# A nanobody against a Pseudovibrio Nlp-family regulator

The site on this Nlp-family transcriptional regulator from Pseudovibrio poses a problem of mixed chemistry. Leucine, methionine and proline side chains lie among charged groups and exposed backbone, so a binder has to cover greasy surface without stranding polar atoms away from water. The structures and binding effects described here may be plausible, but all are computed rather than measured.

The target sequence: MTHTREDDMDSAEILFLLRKAGRSYAFVDRTYTLPKGTAVNTARQPHPRGEQALAKVLGLSPLNIWPSRYDASTGERLSPQPLENYRTQRILAQRQNVTPDLTCEAAA

The starting nanobody (VHH): EVQLVESGGGLVQTGDSLRLSCAASGSDISKHVLAWFRQAPGKQRELVARVIYGDKTYYADFAKVRFTISRDTAKQTVYLQMSSLRPEDTAVYYCAVFIFLGRYWGQGTQVTVSS

Backbone model:
């Protein structure tokens, strides 16, 4: 049994929970030695290290956050991930042009 | 340490209803994925229903109409209300919780539905 991406928390819901804990996506990246932008990108598409890091900071099972990325019966991460879990390859990640000054998050 | 204790199983007739309970201790169940699984003899354990963050519920196709999962966070208990029971529902029913990267099981409770 599998879930669709519509069952997953979106990036805004994840950010809301991070903010309630006094944290940010940038905090997750720094704390778990992830490349900049990894935690926020994990909210958009599968990334095994980012998923573990976010889940740990939030205190939730990764299955709780992204039901579509994990096996409902075993709780194990799906490998390979369903193709529908990825954004189309119309744009490289650097064209997202995530502004380096997401400044309200840098205080951590 | 998380502990789960199922109860409420038994022998019933086709068409009967039955309510399973799972008492949880050692963690706040409001923050975790809680589920019911079942295992019939000679078959793999299969998901019946689960409840996740925000009280969102999900059901296997066979359970969507006849079964209801719920939880009572004050009592730290998760329930499975089963109705219109059929012989093919005969199985050991397990409560499960997913905490971070771990999955924890109860001991199981036998449900037997006679024709």
């Amino acid at each position: 049994m599998t879930h669709t991406r519509e069952d997953d928390m979106d990036s805004a819901e994840i950010l809301f929970l991070l903010r309630k804990a006094g944290r940010s996506y940038a905090f997750v990246d720094r704390t778990y030695t992830l490349p900049k932008g990894t935690a926020v990108n994990t909210a958009r598409q599968p990334h095994p290290r980012g998923e573990q890091a976010l889940a740990k900071v939030l205190g939730l099972s990764p299955l709780n956050i992204w039901p579509s990325r994990y096996d409902a019966s075993t709780g194990e991460r799906l490998s390979p991930q369903p193709l529908e879990n990825y954004r189309t390859q119309r744009i490289l990640a650097q064209r997202q042009n995530v502004t380096p000054d997401l400044t309200c998050e840098a205080a951590a | 340490e998380v502990q789960l204790v199922e109860s409420g199983g038994g022998l019933v007739q086709t068409g009967d209803s039955l309510r399973l309970s799972c008492a949880a201790s050692g963690s706040d169940i409001s923050k975790h994925v809680l589920a019911w699984f079942r295992q019939a003899p000679g078959k793999q354990r299969e998901l019946v229903a689960r409840v996740i963050y925000g009280d969102k519920t999900y059901y296997a196709d066979f359970a969507k109409v006849r079964f209801t999962i719920s939880r009572d966070t004050a009592k730290q208990t998760v329930y499975l209300q089963m109705s219109s029971l059929r012989p093919e529902d005969t199985a050991v029913y397990y409560c499960a919780v997913f905490i971070f990267l771990g999955r924890y099981w109860g001991q199981g409770t036998q449900v037997t539905v006679s024709s």

Numbering is sequential along each chain and follows no antibody scheme. Every edit is in the binder, and each step is made on the best design so far, the baseline.

## The central helix and the target's N-terminus

Step 1 combines V33P in CDR1 with Y58G in CDR2. The binder's Val33 rests on target Leu63 and Asn64, in a short helix central to the site, while its Tyr58 lies against target His3 and Asp7. The pair is predicted to be a large improvement and becomes the baseline. Pro33 keeps the valine's contacts and adds target Ser61, which also gains a hydrogen bond from binder His32, while Gly58 only grazes target Met1. CDR1 may sit differently, but these contacts hardly explain so large a gain, and neither edit can take sole credit.

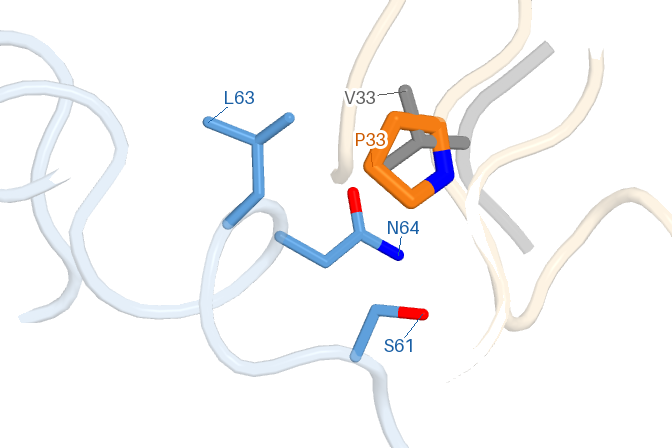
V33P beside target Ser61, Leu63 and Asn64, with the old side chain gray, the new one orange and target residues blue. These views use one predicted model apiece and draw its polar contacts as dashes; a bond that most other predictions lack is treated as absent in the text.

Step 2 makes Y53F and G58Y, both in CDR2. The binder's Tyr53 touches target Met9 and Asn64 and hydrogen-bonds to the latter through its backbone, while Gly58 just reaches target Met1. The computed binding call is a large loss, so the baseline stays. The variant cannot be placed reliably on the target, which leaves no contacts to explain the result.

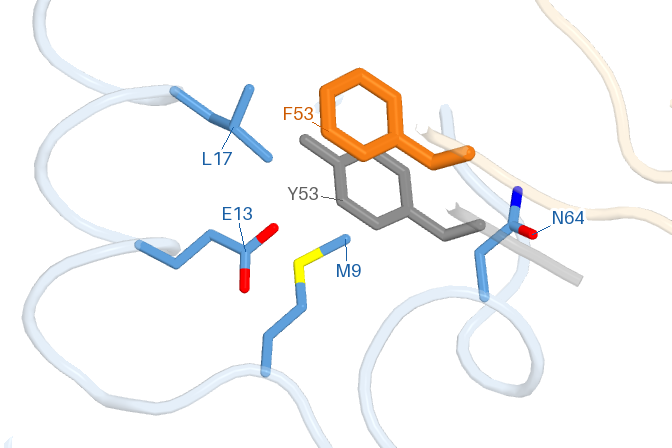
Y53F with target Met9, Glu13, Leu17 and Asn64.

Step 3 brings K31R, Y53F and G102D, one in each CDR. The binder's Lys31 leans on target Leu60 and its Tyr53 on target Met9 and Asn64, and both make backbone hydrogen bonds to that asparagine. Binder Gly102 has no lasting contact. In sum, the prediction is an improvement, and all three edits carry forward.

Arg31 adds a hydrogen bond to the backbone of target Leu58, Phe53 adds contact with target Leu60, and Asp102 stays clear. Binder His32 and Phe98 lose their hydrogen bonds to target Ser61. Arginine's reach and a less polar ring beside the leucine may outweigh those losses, though their shares cannot be separated.

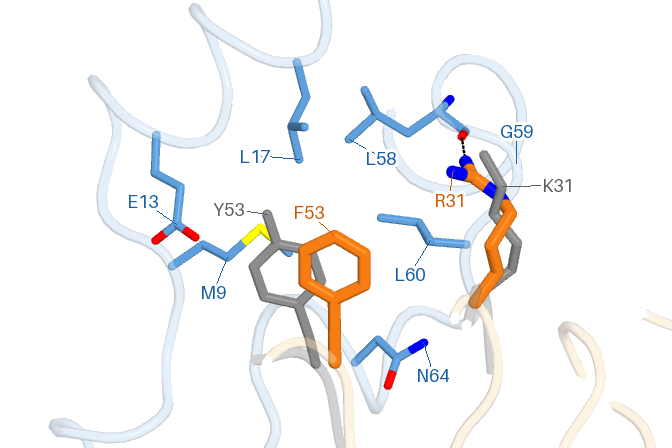
Y53F and K31R with target Met9, Leu17, Leu58, Gly59, Leu60 and Asn64.

Step 4 tries R50K and G58R in CDR2 with F100S in CDR3. The binder's Arg50 touches target Met1 and forms a salt bridge with target Asp7, while Gly58 offers almost no contact. Binder Phe100 covers target Gln52, Ala55, Lys56 and Pro62. This binder is predicted to be a much weaker hit than the baseline and is dropped. No dependable complex emerges. Serine cannot cover what a phenyl ring does, which is one plausible cause among three edits.

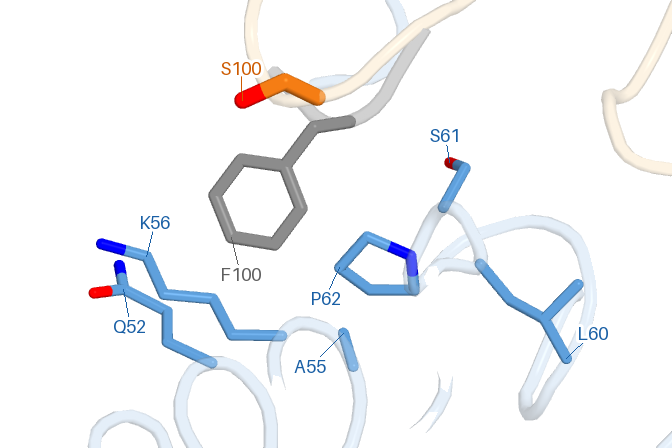
F100S laid onto the earlier design's pose, near target Gln52, Ala55, Lys56 and Pro62.

Step 5 pairs L34M with G58Y. The binder's Leu34, in CDR1, makes no persistent contact, and Gly58 still only brushes target Met1. Versus the baseline, the pair is predicted to bind far better, and it is kept. The restored Tyr58 spreads over target Met1, His3 and Asp7, and binder Leu101 picks up target Leu63. The ring probably gives the target's N-terminus a surface to settle on, although Met34, still off the interface, could act through loop shape. Phe53 and Tyr58 fare badly together in step 2, so their value seems to depend on the surrounding sequence.

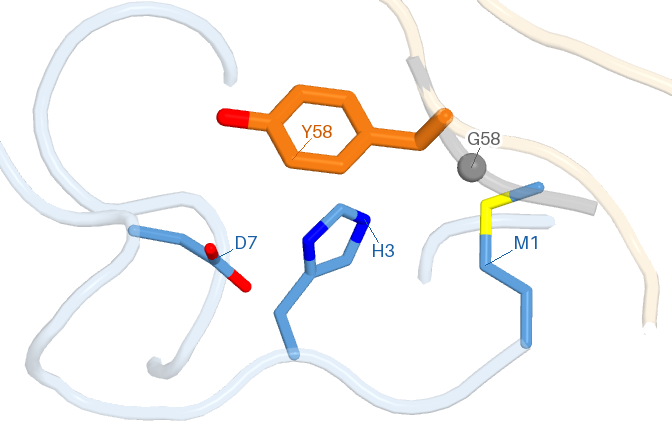
G58Y with target Met1, His3 and Asp7.

## The loop around target Ser73

Step 6 makes F98N and R103I in CDR3. The binder's Phe98 lies across target Leu63, Ser73 and Gly75, and its Arg103 hydrogen-bonds to the backbone of that serine. The pair is expected to be a major setback and is discarded. Asn98 retains only target Leu63, Ile103 has no stable partner, and the binder's framework Phe37 loses target Ser73. The hold on this loop probably suffers because asparagine is too small to span it and isoleucine's side chain cannot donate a hydrogen bond.

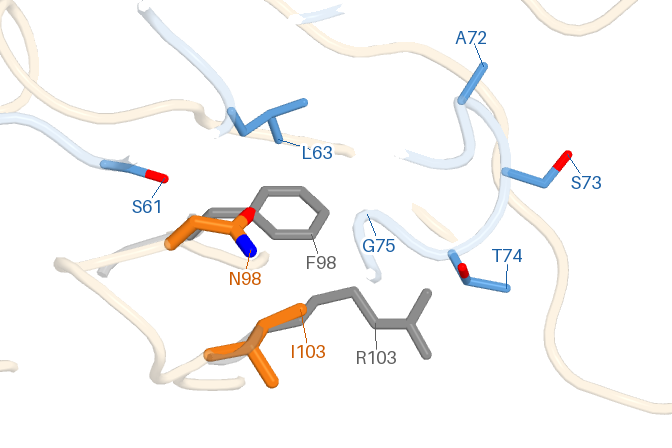
F98N and R103I with target Leu63, Ala72, Ser73, Thr74 and Gly75.

Step 7 puts F98A and R103F at the same positions, replacing the ring on target Leu63, Ser73 and Gly75 and the arginine bonded to the serine's backbone. The predicted binding call is a heavy loss, and the baseline stands. The binder's placement is uncertain, but a ring at 103 apparently cannot make up for removing both the ring at 98 and the donor.

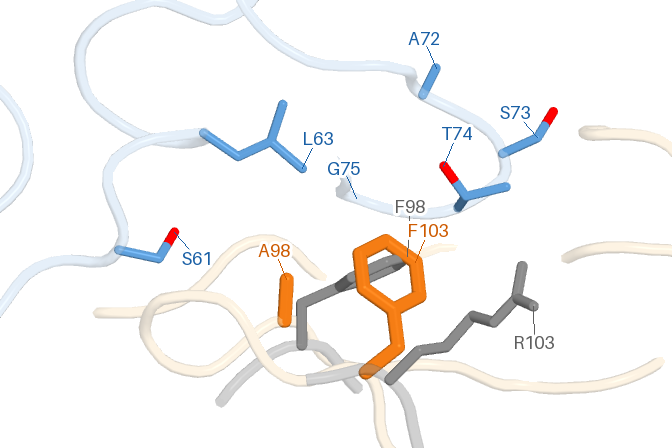
F98A and R103F with target Leu63, Ala72, Ser73, Thr74 and Gly75.

## The CDR2 face

Step 8 combines K56L and Y58T. The binder's Lys56 makes glancing contact with target Glu13, and its Tyr58 covers target Met1, His3 and Asp7. The prediction adds up to a large setback, and neither edit is kept. With no trustworthy structure, the reason is a guess: threonine may be too small to support the N-terminus, and leucine removes a positive charge near an acidic residue.

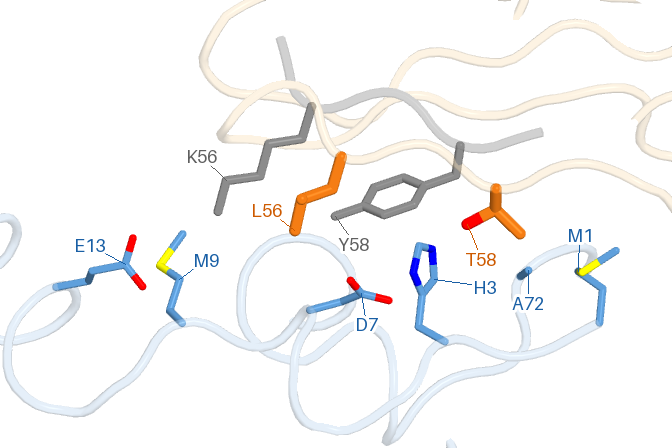
Y58T and K56L with target Met1, His3, Asp7 and Glu13.

Step 9 joins F53D to R103F. The binder's Phe53 sits among target Met9, Leu17, Leu60 and Asn64, while its Arg103 bonds to the backbone of target Ser73. This binder is modelled as a far weaker hit, so the baseline remains. It finds no convincing position on the target. A carboxylate among methionine and leucines should be costly to desolvate, though losing the arginine may matter too.

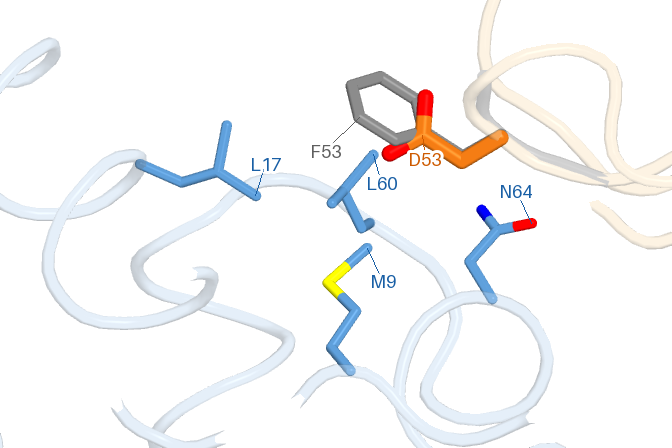
F53D laid onto the earlier design's pose, near target Met9, Leu17, Leu60 and Asn64.

## The surface around target Pro62

Step 10 makes R31S and L101Y. The binder's Arg31 hydrogen-bonds to the backbone of target Leu58 and Gly59 and rests on target Leu60. In CDR3, Leu101 nestles against target Pro62, Leu63 and Tyr70. Versus the baseline, the pair is predicted to bind much worse and is set aside.

Ser31 makes backbone hydrogen bonds with target Ser61 and Asn64 but loses the arginine's other contacts. Tyr101 hydrogen-bonds to target Tyr70 and exchanges target Leu63 for Gln52. The new polar contacts seemingly do not repay what is lost.

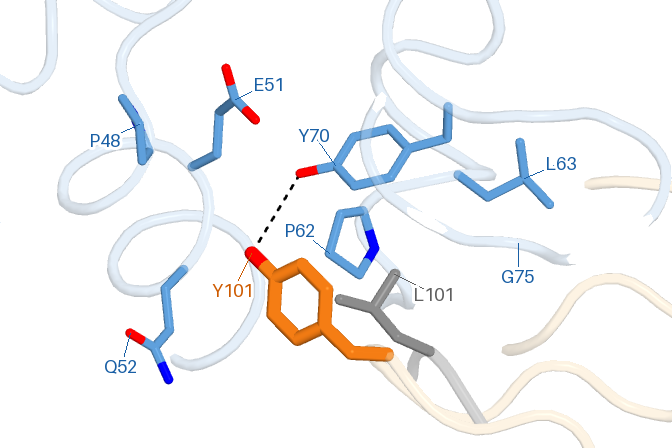
L101Y with target Gln52, Pro62, Leu63 and Tyr70.

Step 11 tries Y58H and L101W, replacing the tyrosine on target Met1, His3 and Asp7 and the leucine on target Pro62, Leu63 and Tyr70. The pair is predicted to be a large setback and goes no further. His58 hydrogen-bonds to target Asp7 but lets go of Met1. Trp101 spreads onto target Gln52, Ala55, Lys56 and Pro62, while binder Phe100 loses most of that same patch. The indole may be displacing its neighbour, so its new contacts bring little net benefit.

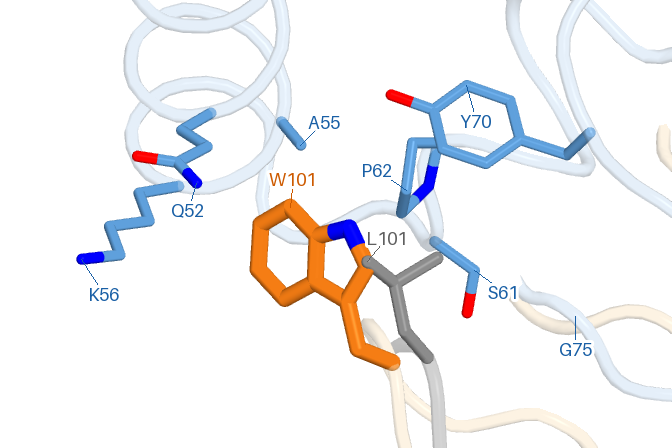
L101W with target Gln52, Ala55, Lys56, Pro62 and Tyr70.

Step 12 pairs I52P with L101D. The binder's Ile52, in CDR2, touches target Asn64, and its Leu101 meets target Pro62, Leu63 and Tyr70. The computed binding call is a steep loss, leaving the baseline unchanged. No reliable binding mode appears. Aspartate would put charge against a largely nonpolar patch, and proline could distort CDR2.

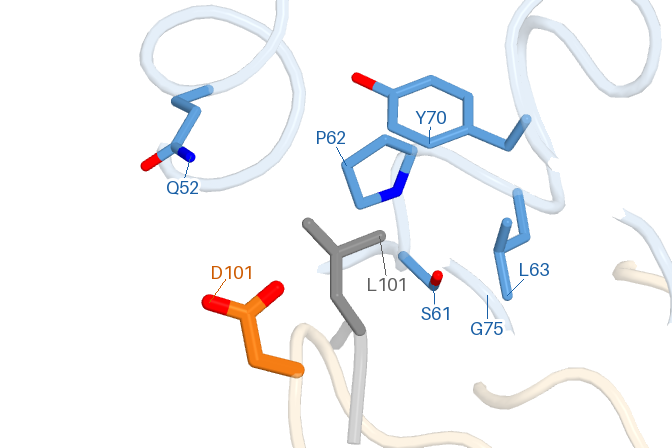
L101D laid onto the earlier design's pose, near target Pro62, Leu63 and Tyr70.

## The centre of the interface and its rim

Step 13 returns two positions to their starting residues with P33V and F53Y. The binder's Pro33 contacts target Ser61, Leu63 and Asn64, and its Phe53 contacts target Met9, Leu17, Leu60 and Asn64. Overall the change is predicted to be neutral, and the baseline is retained. Val33 gives up target Ser61, while Tyr53 keeps all the phenylalanine's partners. Unless the edits cancel, neither the proline nor the absence of the hydroxyl matters much in this background.

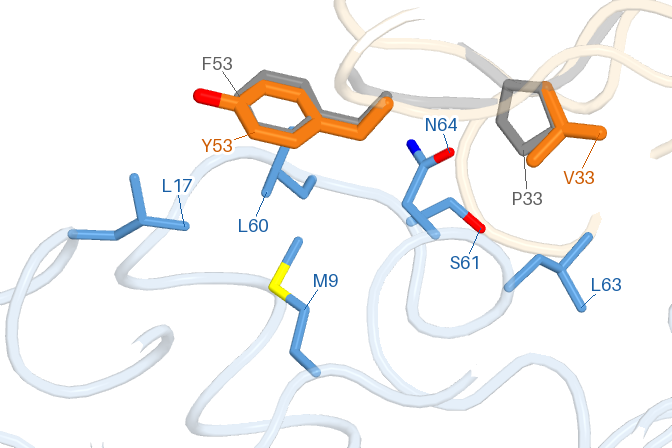
F53Y and P33V with target Met9, Leu17, Leu60, Ser61, Leu63 and Asn64.

Step 14 makes L101I and R103S, changing the leucine against target Pro62, Leu63 and Tyr70 and the arginine that reaches the backbone of target Ser73. The resulting binder is a much weaker predicted hit than the baseline and is dropped. Its position on the target is unresolved. Serine is probably too short for the arginine's hydrogen bond, and isoleucine, which branches closer to the backbone, may fit less well than leucine.

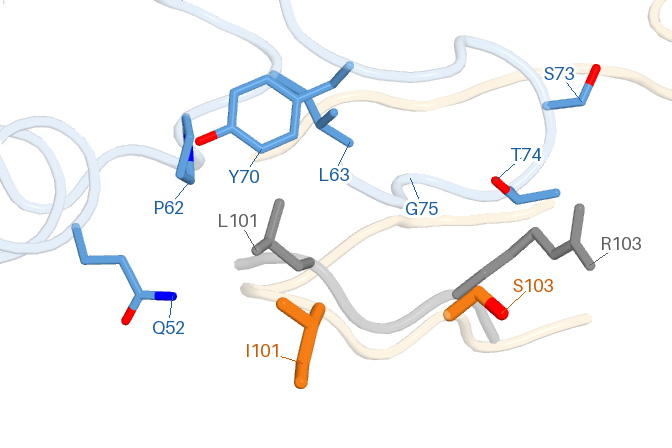
L101I and R103S laid onto the earlier design's pose, near target Pro62, Leu63, Tyr70 and Ser73.

Step 15 combines H32D in CDR1 with Y59F in CDR2. The binder's His32 only skims target Asn64, and its Tyr59 does the same at target Met1. Versus the baseline, the pair is predicted to bind better, and both edits are adopted. Asp32 has no consistent contact and Phe59 remains marginal at target Met1, so the contacts do not explain the gain.

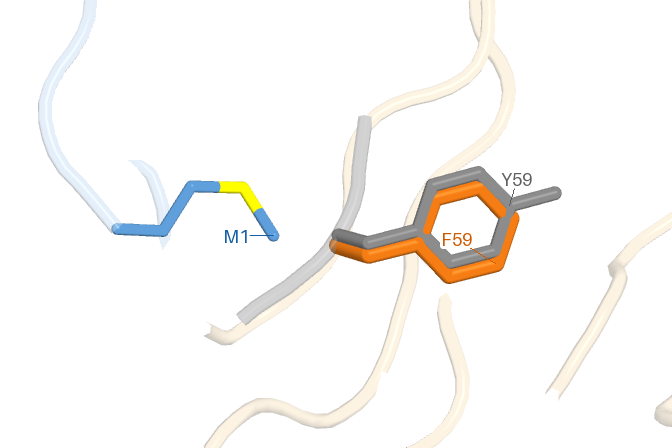
Y59F beside target Met1.

## CDR3 and its neighbouring loops

Step 16 tries P33L and F100N. The binder's Pro33 sits on target Ser61, Leu63 and Asn64. Its Phe100 covers target Gln52, Ala55, Lys56 and Pro62, with a backbone hydrogen bond to target Ser61. The pair is expected to be a severe setback and is not kept. The complex is too uncertain to read, but leucine may crowd a spot that accepts proline or valine, and asparagine lacks the ring's broad nonpolar face.

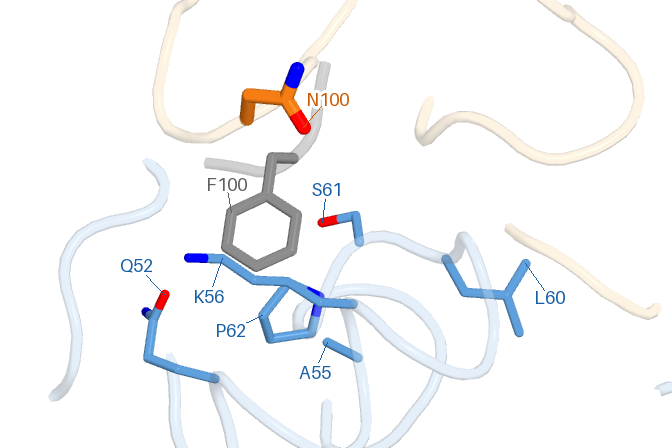
F100N laid onto the earlier design's pose, near target Gln52, Ala55, Lys56 and Pro62.

Step 17 brings R31N, Y58N and L101R. The binder's Arg31 bonds to the backbone of target Leu58 and Gly59, its Tyr58 supports target Met1, His3 and Asp7, and its Leu101 meets target Pro62, Leu63 and Tyr70. The predicted binding call is a large loss, and the baseline holds. No credible arrangement emerges, and with three contact patches altered at once, the cost could come from any of them.

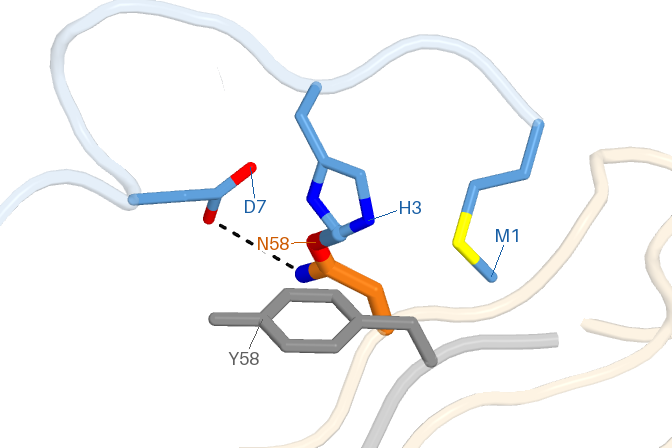
Y58N with target Met1, His3 and Asp7.

Step 18 makes F100P and L101R. The binder's Phe100 and Leu101 share target Pro62, the ring extending to target Gln52, Ala55 and Lys56 and the leucine to target Leu63 and Tyr70. In sum, the prediction is a large setback, and the edits are discarded. There is no dependable model of the contacts, but the pair strips CDR3 of nonpolar surface, and proline may also upset the backbone hydrogen bond to target Ser61.

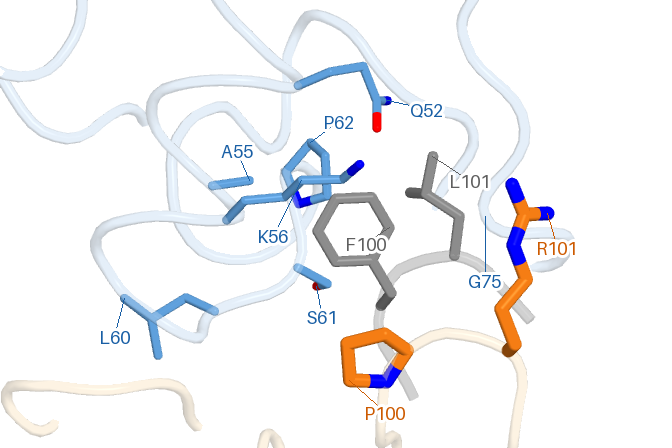
F100P and L101R with target Gln52, Ala55, Lys56, Ser61 and Pro62.

## The interface as a whole

The best design comes from step 15 and is predicted to bind far better than the start, with a confidently modelled interface. It carries K31R, H32D, V33P, L34M, Y53F, Y59F and G102D, with the binder's Tyr58 removed and then restored.

Its sequence: EVQLVESGGGLVQTGDSLRLSCAASGSDISRDPMAWFRQAPGKQRELVARVIFGDKTYFADFAKVRFTISRDTAKQTVYLQMSSLRPEDTAVYYCAVFIFLDRYWGQGTQVTVSS

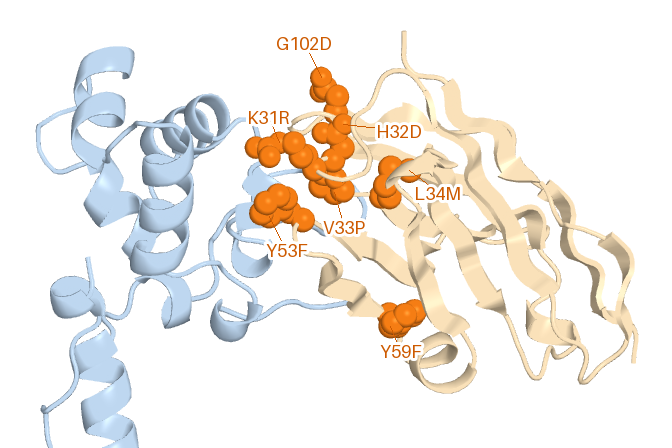
The whole final complex, with the target pale blue, the binder pale orange and side chains that differ from the start as orange spheres.

The predictions favor a binder that surrounds the target's Leu60 to Asn64 stretch with well-fitted nonpolar side chains. In the binder, that means a compact proline or valine at 33, phenylalanine or tyrosine at 53, phenylalanines at 98 and 100, and leucine at 101. At the edges they favor long hydrogen-bond donors, binder Arg31 and Arg103, reaching the target's backbone. In the best design the target's N-terminus rests on binder Tyr58, Arg50 and framework Leu47, although the tyrosine's value depends on context, and binder Lys56 forms a salt bridge with target Glu13.

The predictions disfavor trading the rings at binder positions 53, 98 and 100 for small or polar residues, shortening the edge arginines, or putting charge or extra bulk at 101. A new hydrogen bond does not rescue the variants that disturb this fit. Because every step changes more than one residue, these preferences are inferred from combinations, and together they favor keeping the nonpolar centre closely covered and the charged groups at the rim.